The target was the core-binding (CB) domain-containing protein from Streptomyces niveus.

Target sequence: MGLEVGTPFLISPLFEYDVVLNGFFQSPGMRMRAVNTQFGYARDLAAFLTFLWASRRRKGWRDAVEEDHLAYLVWRRRDDDGPRIAGATWNREVAGVDAFYQWAVRSGHVPTGPIPKVAR

Starting minibinder sequence: MTREEKKELIREIAEQVKEAFGEDVFKNKEPYAYVVPAKNLKAELDEDDPILRVTPETLEELN

Predicted complex (target, then binder):
Amino acid sequence: MGLEVGTPFLISPLFEYDVVLNGFFQSPGMRMRAVNTQFGYARDLAAFLTFLWASRRRKGWRDAVEEDHLAYLVWRRRDDDGPRIAGATWNREVAGVDAFYQWAVRSGHVPTGPIPKVAR
Amino acid sequence: MTREEKKELIREIAEQVKEAFGEDVFKNKEPYAYVVPAKNLKAELDEDDPILRVTPETLEELN
């Protein structure tokens, strides 16, 4: 008899539950993943959205563009005032954010995500 | 979703936020946070109101 843990969800700095955003965590693709993977995506997406809120003039996830992604990369990896994470850590974190935006595009919620396509 | 189903969802979200972060969480501005509930929420898309506020004011309306 095992404990069943539900899907994670995000809550904004204004205590808003965004049903569309949290639909990512309720999607079949997310639900089939290991629980720790779901938590990692939730954590990594929350960090990106916090950056948009705190450093990109309270921008929401629907309005993120490539310039926001670049600024986040620079802050995470290069800025002296940022965490200066390793490249491997960045690759893991950005994969989670990219997965969200691929889902959002596929589901018709945004026309394109902020993470650039490389060699498509 | 019906009006009553929406009220119940908001109440459950607020309870899980309080359980995860304590009752004082609503007194402070926080960055985006994630919550891991003990069971799944049943959230359905409502195109007219996709944002559910779980503030103290909203919780007062449910009580």
């Amino acid at each position: 008899m095992g404990l069943e843990v539900g899907t994670p969800f995000l809550i904004s700095p204004l205590f808003e539950y965004d049903v569309v955003l949290n639909g990512f965590f309720q999607s079949p693709g997310m639900r089939m993943r290991a629980v720790n993977t779901q938590f990692g995506y939730a954590r990594d997406l929350a960090a990106f959205l916090t950056f948009l809120w705190a450093s990109r003039r309270r921008k929401g996830w629907r309005d993120a563009v490539e310039e926001d992604h670049l600024a986040y990369l620079v802050w995470r990896r290069r800025d002296d005032d940022g965490p200066r994470i390793a490249g491997a850590t960045w690759n893991r974190e950005v994969a989670g954010v990219d997965a969200f935006y691929q889902w959002a595009v596929r589901s018709g919620h945004v026309p394109t995500g902020p993470i650039p396509k490389v060699a498509r | 979703m019906t009006r009553e189903e929406k009220k119940e969802l908001i109440r459950e979200i607020a309870e899980q936020v309080k359980e995860a972060f304590g009752e004082d969480v609503f007194k402070n501005k926080e960055p985006y946070a994630y919550v891991v509930p003990a069971k799944n929420l049943k959230a359905e898309l409502d195109e007219d109101d996709p944002i559910l506020r779980v503030t103290p004011e909203t919780l007062e309306e449910l009580n």

All structures here were computed rather than measured, so every effect on binding is a prediction.

## Mutant 1: I51->N

I51, in the binder's second strand, lay against the target's E16 and D18. Replacing it with asparagine was predicted to destabilize the complex severely, and the starting design remained the baseline. The mutant could not be placed on the target with confidence. Isoleucine favors strands far more than asparagine does, so the mutation may have weakened the strand that paired with the target, as well as removing nonpolar contact.

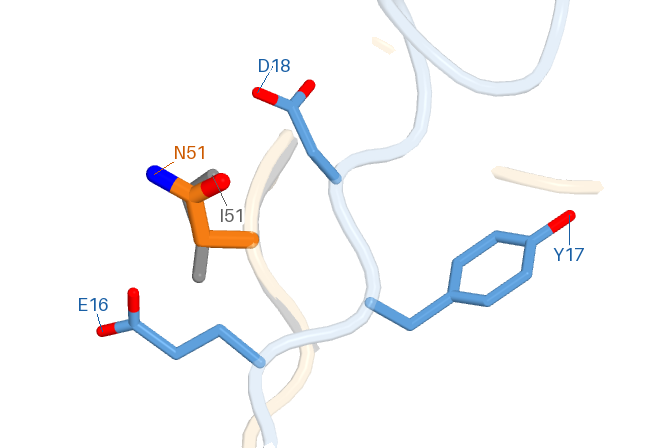
I51->N beside the target's E16, Y17 and D18, with the old side chain in gray, the new one in orange and target residues in blue. In every panel, a dashed line is a polar contact in that particular model; the discussion ignores those that don't recur across predictions.

## Mutant 2: I13->W

In the binder's first helix, I13 rested on the target's aromatic F9 and Y17. Tryptophan here was predicted to destabilize the complex greatly and was not kept. No reliable binding arrangement emerged. The likeliest explanation is that the large indole ring did not fit a space suited to isoleucine.

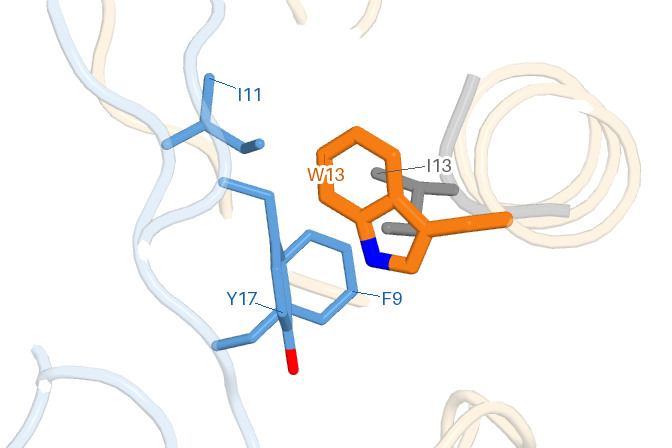
I13->W, laid onto the baseline's pose, with the target's F9, I11 and Y17.

## Mutant 3: Y32->V

Y32, in the loop before the binder's first strand, touched the target's S12, P13, A46, L49, T50 and W53, and its backbone hydrogen-bonded to T50. The change to valine was predicted to stabilize the complex, and this mutant became the baseline.

V32 touched only T50, but its neighbors rearranged. The binder's P31 moved from the target's T50 to A54, while the binder's A33 settled on A46 and took over the hydrogen bond to T50. The backbone bond to the target's I11 passed from the binder's A33 to Y34, which left the target's A42. The strand thus appeared to have slipped by one residue, and removing the bulky tyrosine may have allowed this better alignment.

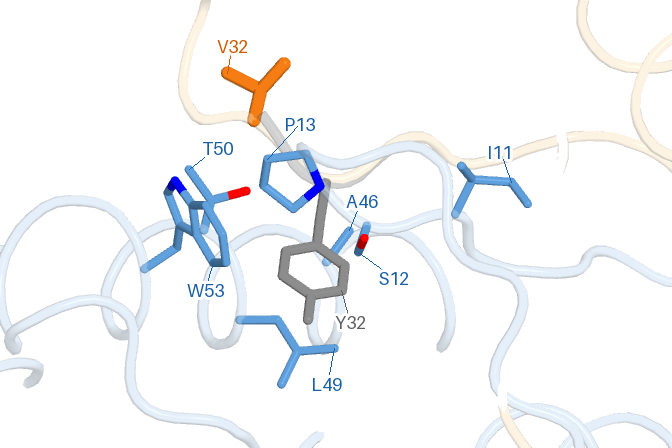
Y32->V with the target's I11, S12, P13, A46, L49, T50 and W53.

## Mutant 4: L45->S

The binder's loop residue L45 contacted the target's V19 and V20. With serine in its place, predicted stability was essentially unchanged, and the baseline stood. S45 only grazed the two valines, while the binder's P50 picked up contact with V20. Either that compensated or the leucine had contributed little.

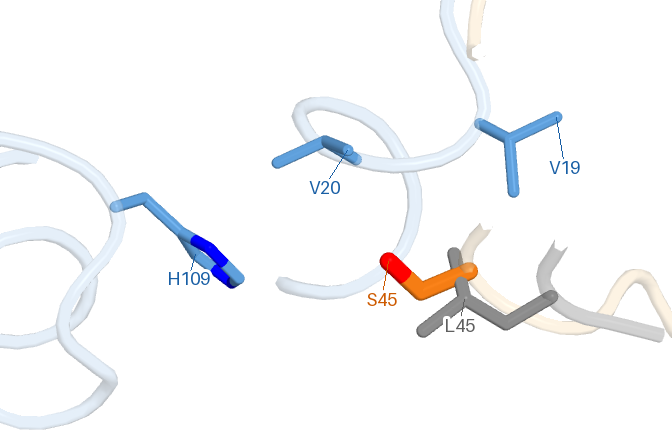
L45->S with the target's V19, V20 and H109.

## Mutant 5: K42->N and L45->Y

Both mutations fell in one binder loop, where K42 had no consistent target contact and L45 touched the target's V19 and V20. Together they were predicted to leave the complex about as stable as before, and neither was kept. N42 also made no lasting contact. Y45 touched V19, and the binder's P50 again reached V20. This patch seemed tolerant of very different side chains.

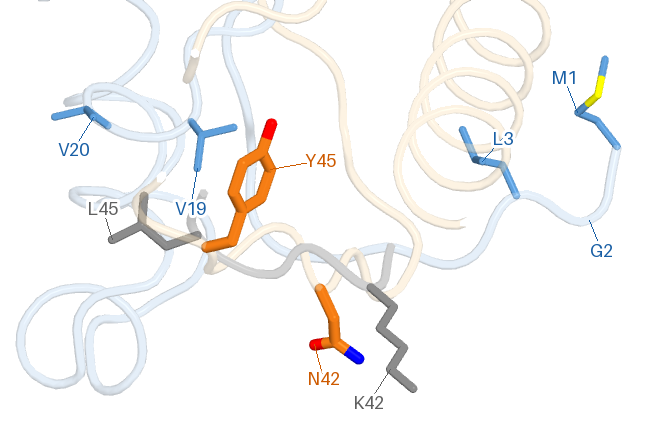
L45->Y and K42->N with the target's M1, G2, L3, V19 and V20.

## Mutant 6: Y34->F

Y34, in the binder's first strand, formed a backbone hydrogen bond with the target's I11 and lay against I11 and F15. Phenylalanine, which lacks only the hydroxyl, was predicted to destabilize the complex and was dropped. F34 lost those contacts and merely brushed the target's F9 and L10. The hydroxyl may have helped hold the strand's alignment, although no hydrogen bond from it to the target was seen.

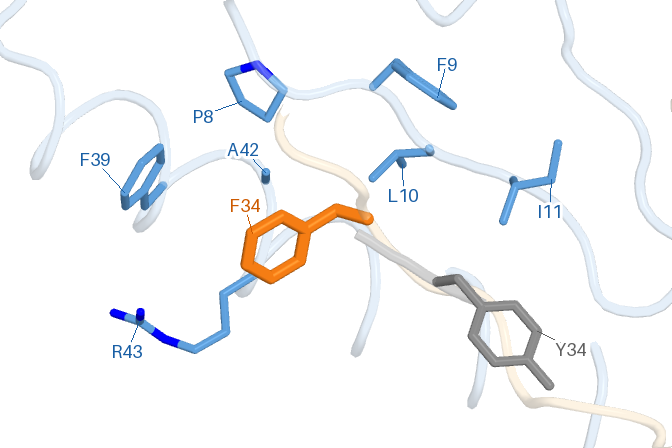
Y34->F with the target's P8 to I11, F39, A42 and R43.

## Mutant 7: A43->G and T55->I

In the binder's loops, A43 had only glancing contact with the target's Y17, and T55 rested on the target's F15. The pair of mutations was predicted to destabilize the complex sharply, so the baseline was retained. The mutant had no well-defined position on the target. Glycine could have loosened its loop and isoleucine removed a polar group, but this mutant could not separate the two effects.

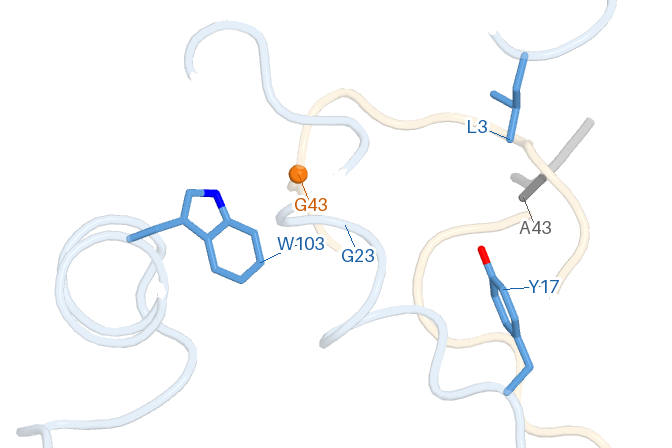
A43->G, laid onto the baseline's pose, with the target's L3, Y17, G23 and W103.

## Mutant 8: V35->I and L45->M

The binder's strand residue V35 sat against the target's L10, F39, A42 and R43, while the binder's L45 covered V19 and V20. These conservative mutations made no appreciable difference to predicted stability and were not carried forward. I35 kept valine's contacts and added the target's A46, and M45 touched both valines. There was apparently room for an extra methyl group at 35, with no evident benefit in this pairing.

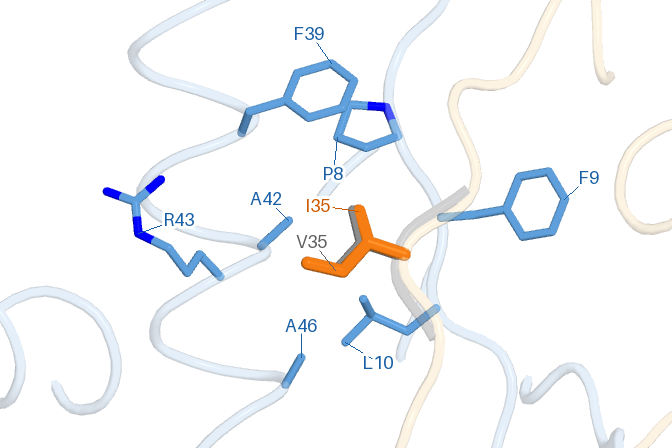
V35->I with the target's P8, F9, L10, F39, A42, R43 and A46.

## Mutant 9: L41->R and L52->I

The binder's loop residue L41 touched the target's F9 and Y17. L52, in the binder's second strand, contacted the target's Y17 and V19 and shared a backbone hydrogen bond with Y17. The double mutant was predicted to destabilize the complex strongly and was discarded.

R41 made no consistent contact, I52 kept the hydrogen bond and V19 but lost its packing against Y17, and the binder's L45 lost V20. Putting a charge at an aromatic patch was a plausible cause, though neither mutation was tested alone.

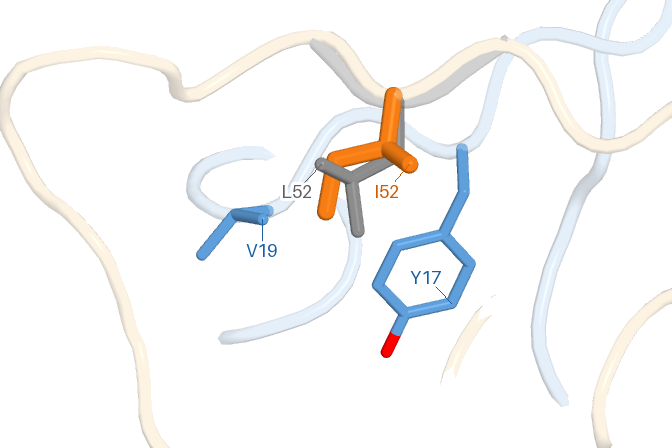
L52->I with the target's Y17 and V19.

## Mutant 10: A43->V

The methyl group of the binder's A43 scarcely reached the target's Y17. Valine at this loop position was predicted to stabilize the complex, making this mutant the new baseline. V43 packed against the target's Y17 and V19, and its backbone hydrogen-bonded to Q26, while the binder's L41 gave up its contact with Y17. The two added methyl groups probably filled a nonpolar gap and helped seat the loop.

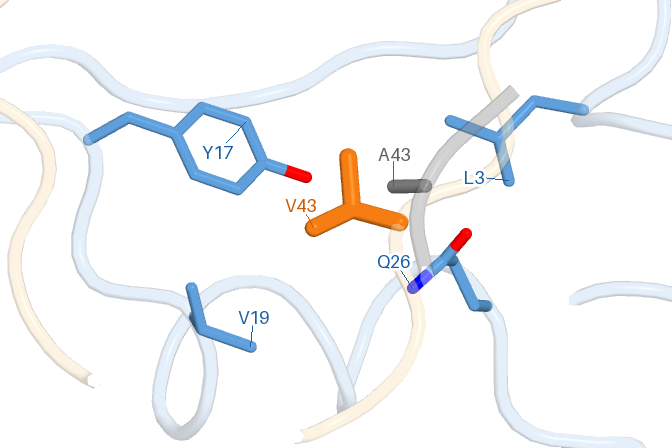
A43->V with the target's L3, Y17, V19 and Q26.

## Mutant 11: V43->E and P50->K

The binder's V43 engaged the target's Y17, V19 and Q26, and P50, just before the binder's second strand, made a backbone hydrogen bond with V19. Introducing the two charged residues was predicted to destabilize the complex drastically, and neither was adopted. The modeling found no dependable placement. Glutamate would be poorly suited to a nonpolar gap, and losing proline could have freed the backbone, so either or both may have been responsible.

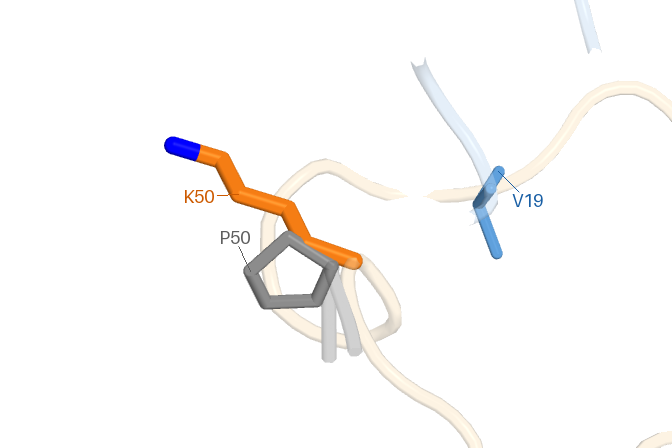
P50->K with the target's V19.

## Mutant 12: A33->W and L45->Y

The binder's A33 touched the target's A46 and hydrogen-bonded through its backbone to T50. In another binder loop, L45 now contacted only the target's V19. The two mutations were predicted to stabilize the complex, and both entered the baseline.

W33 kept the bond to T50 and spread across the target's L10, I11, S12, P13, L21, A46 and L49, while Y45 reached V19 and V20. The binder's L41 regained Y17, and its L52 stopped packing against Y17 and V19. The indole occupied much of the largely nonpolar site that Y32 had originally touched. That, with the earlier tolerance at 45, suggested W33 as the main contributor, but it was never tested alone.

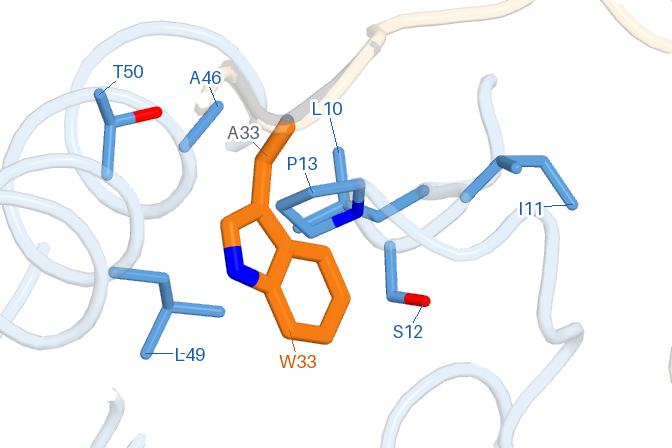
A33->W with the target's L10 to P13, A46, L49 and T50.

## Mutant 13: E30->K

The binder's loop residue E30 made only marginal contact with the target's P13. Reversing its charge was predicted neither to stabilize nor to destabilize the complex noticeably, so the baseline stayed. K30 was equally peripheral, and the binder's P31 lost contact with the target's A54. Position 30 probably faced mostly solvent, where either charge would be acceptable.

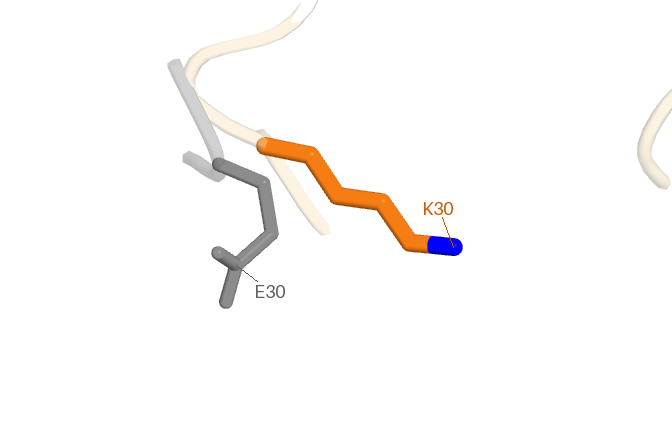
E30->K, with no target residue close enough to be drawn.

## Mutant 14: L41->F

The binder's L41 again bridged the target's F9 and Y17. Phenylalanine was predicted to destabilize the complex and was not retained. F41 held on to F9 but lost Y17. Nonpolar character alone seemed insufficient, perhaps because a flat, rigid ring could not fit between the two aromatics as leucine did.

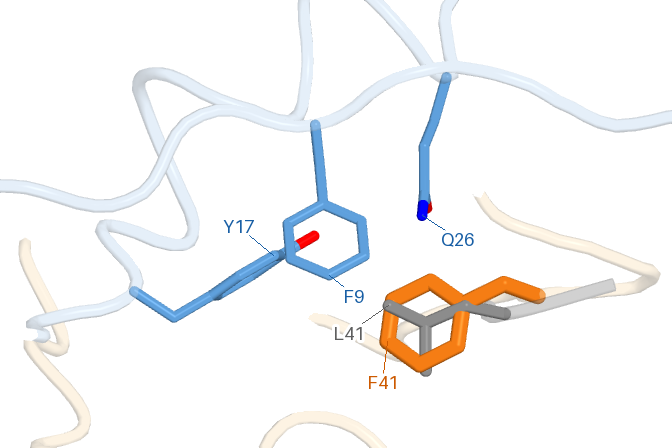
L41->F with the target's F9, Y17 and Q26.

## Mutant 15: T55->I

T55, just past the binder's second strand, lay on the target's F15. On its own, this mutation was predicted to destabilize the complex, and threonine stayed. I55 still touched F15, and the binder's R53 gained a hydrogen bond to the backbone of the target's L14, so the contacts did not explain the decline. The threonine hydroxyl may have supported the binder's own fold.

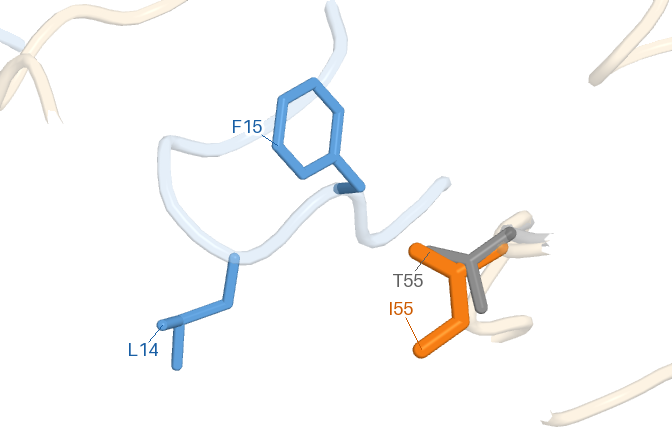
T55->I with the target's L14 and F15.

## Mutant 16: V43->A

This mutation restored the original residue where the binder's V43 packed against the target's Y17 and V19 and hydrogen-bonded to Q26. It was predicted to destabilize the complex greatly, and valine was kept. A43 hardly reached Y17 or V19, the Q26 bond disappeared, and the binder's Y45 lost V20. The binder's L52 regained Y17 and its R53 formed a salt bridge with the target's E16, but these did not compensate. The result supported the idea that valine anchored this loop.

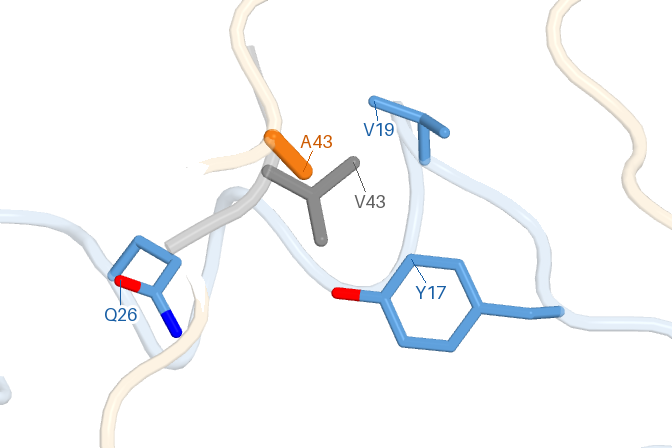
V43->A with the target's Y17, V19 and Q26.

## What the predictions favored

The best design was mutant 12, carrying Y32->V, A33->W, A43->V and L45->Y. It had a confidently modeled interface and was predicted to form a far more stable complex than the starting design.

Final sequence: MTREEKKELIREIAEQVKEAFGEDVFKNKEPVWYVVPAKNLKVEYDEDDPILRVTPETLEELN

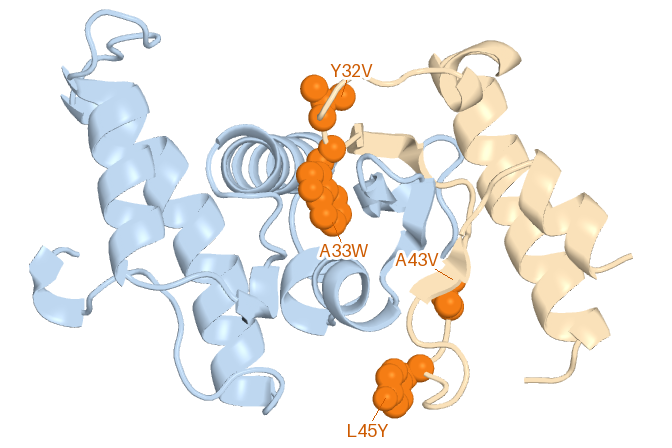
The final complex, with the target in pale blue, the binder in pale orange and the side chains that differ from the start as orange spheres.

The predictions favored a binder that paired its backbone with two stretches of the target. Binder residues Y34, V36 and A38 bonded along the target's G6 to I11, and binder residues P50, L52 and V54 along F15 to V19.

Around that framework, they favored closely fitted nonpolar side chains. The binder's I13 and L41 covered the target's F9 and Y17, and valine at 43 met Y17 and V19. A small valine at 32 was preferred to tyrosine, and the best design followed it with tryptophan at 33, between the target's first strand and the helix bearing A46 and L49. The binder's Y34, I51 and T55 were best left in place, while positions 30 and 45 tolerated varied chemistry.

The changes to avoid were large rings at binder positions 13 and 41, alanine at 43, asparagine at 51, and hydroxyl-free replacements such as F34 and I55. Charges at 41, 43 and 50 and glycine at 43 also appeared unfavorable, though each was tested only alongside another mutation.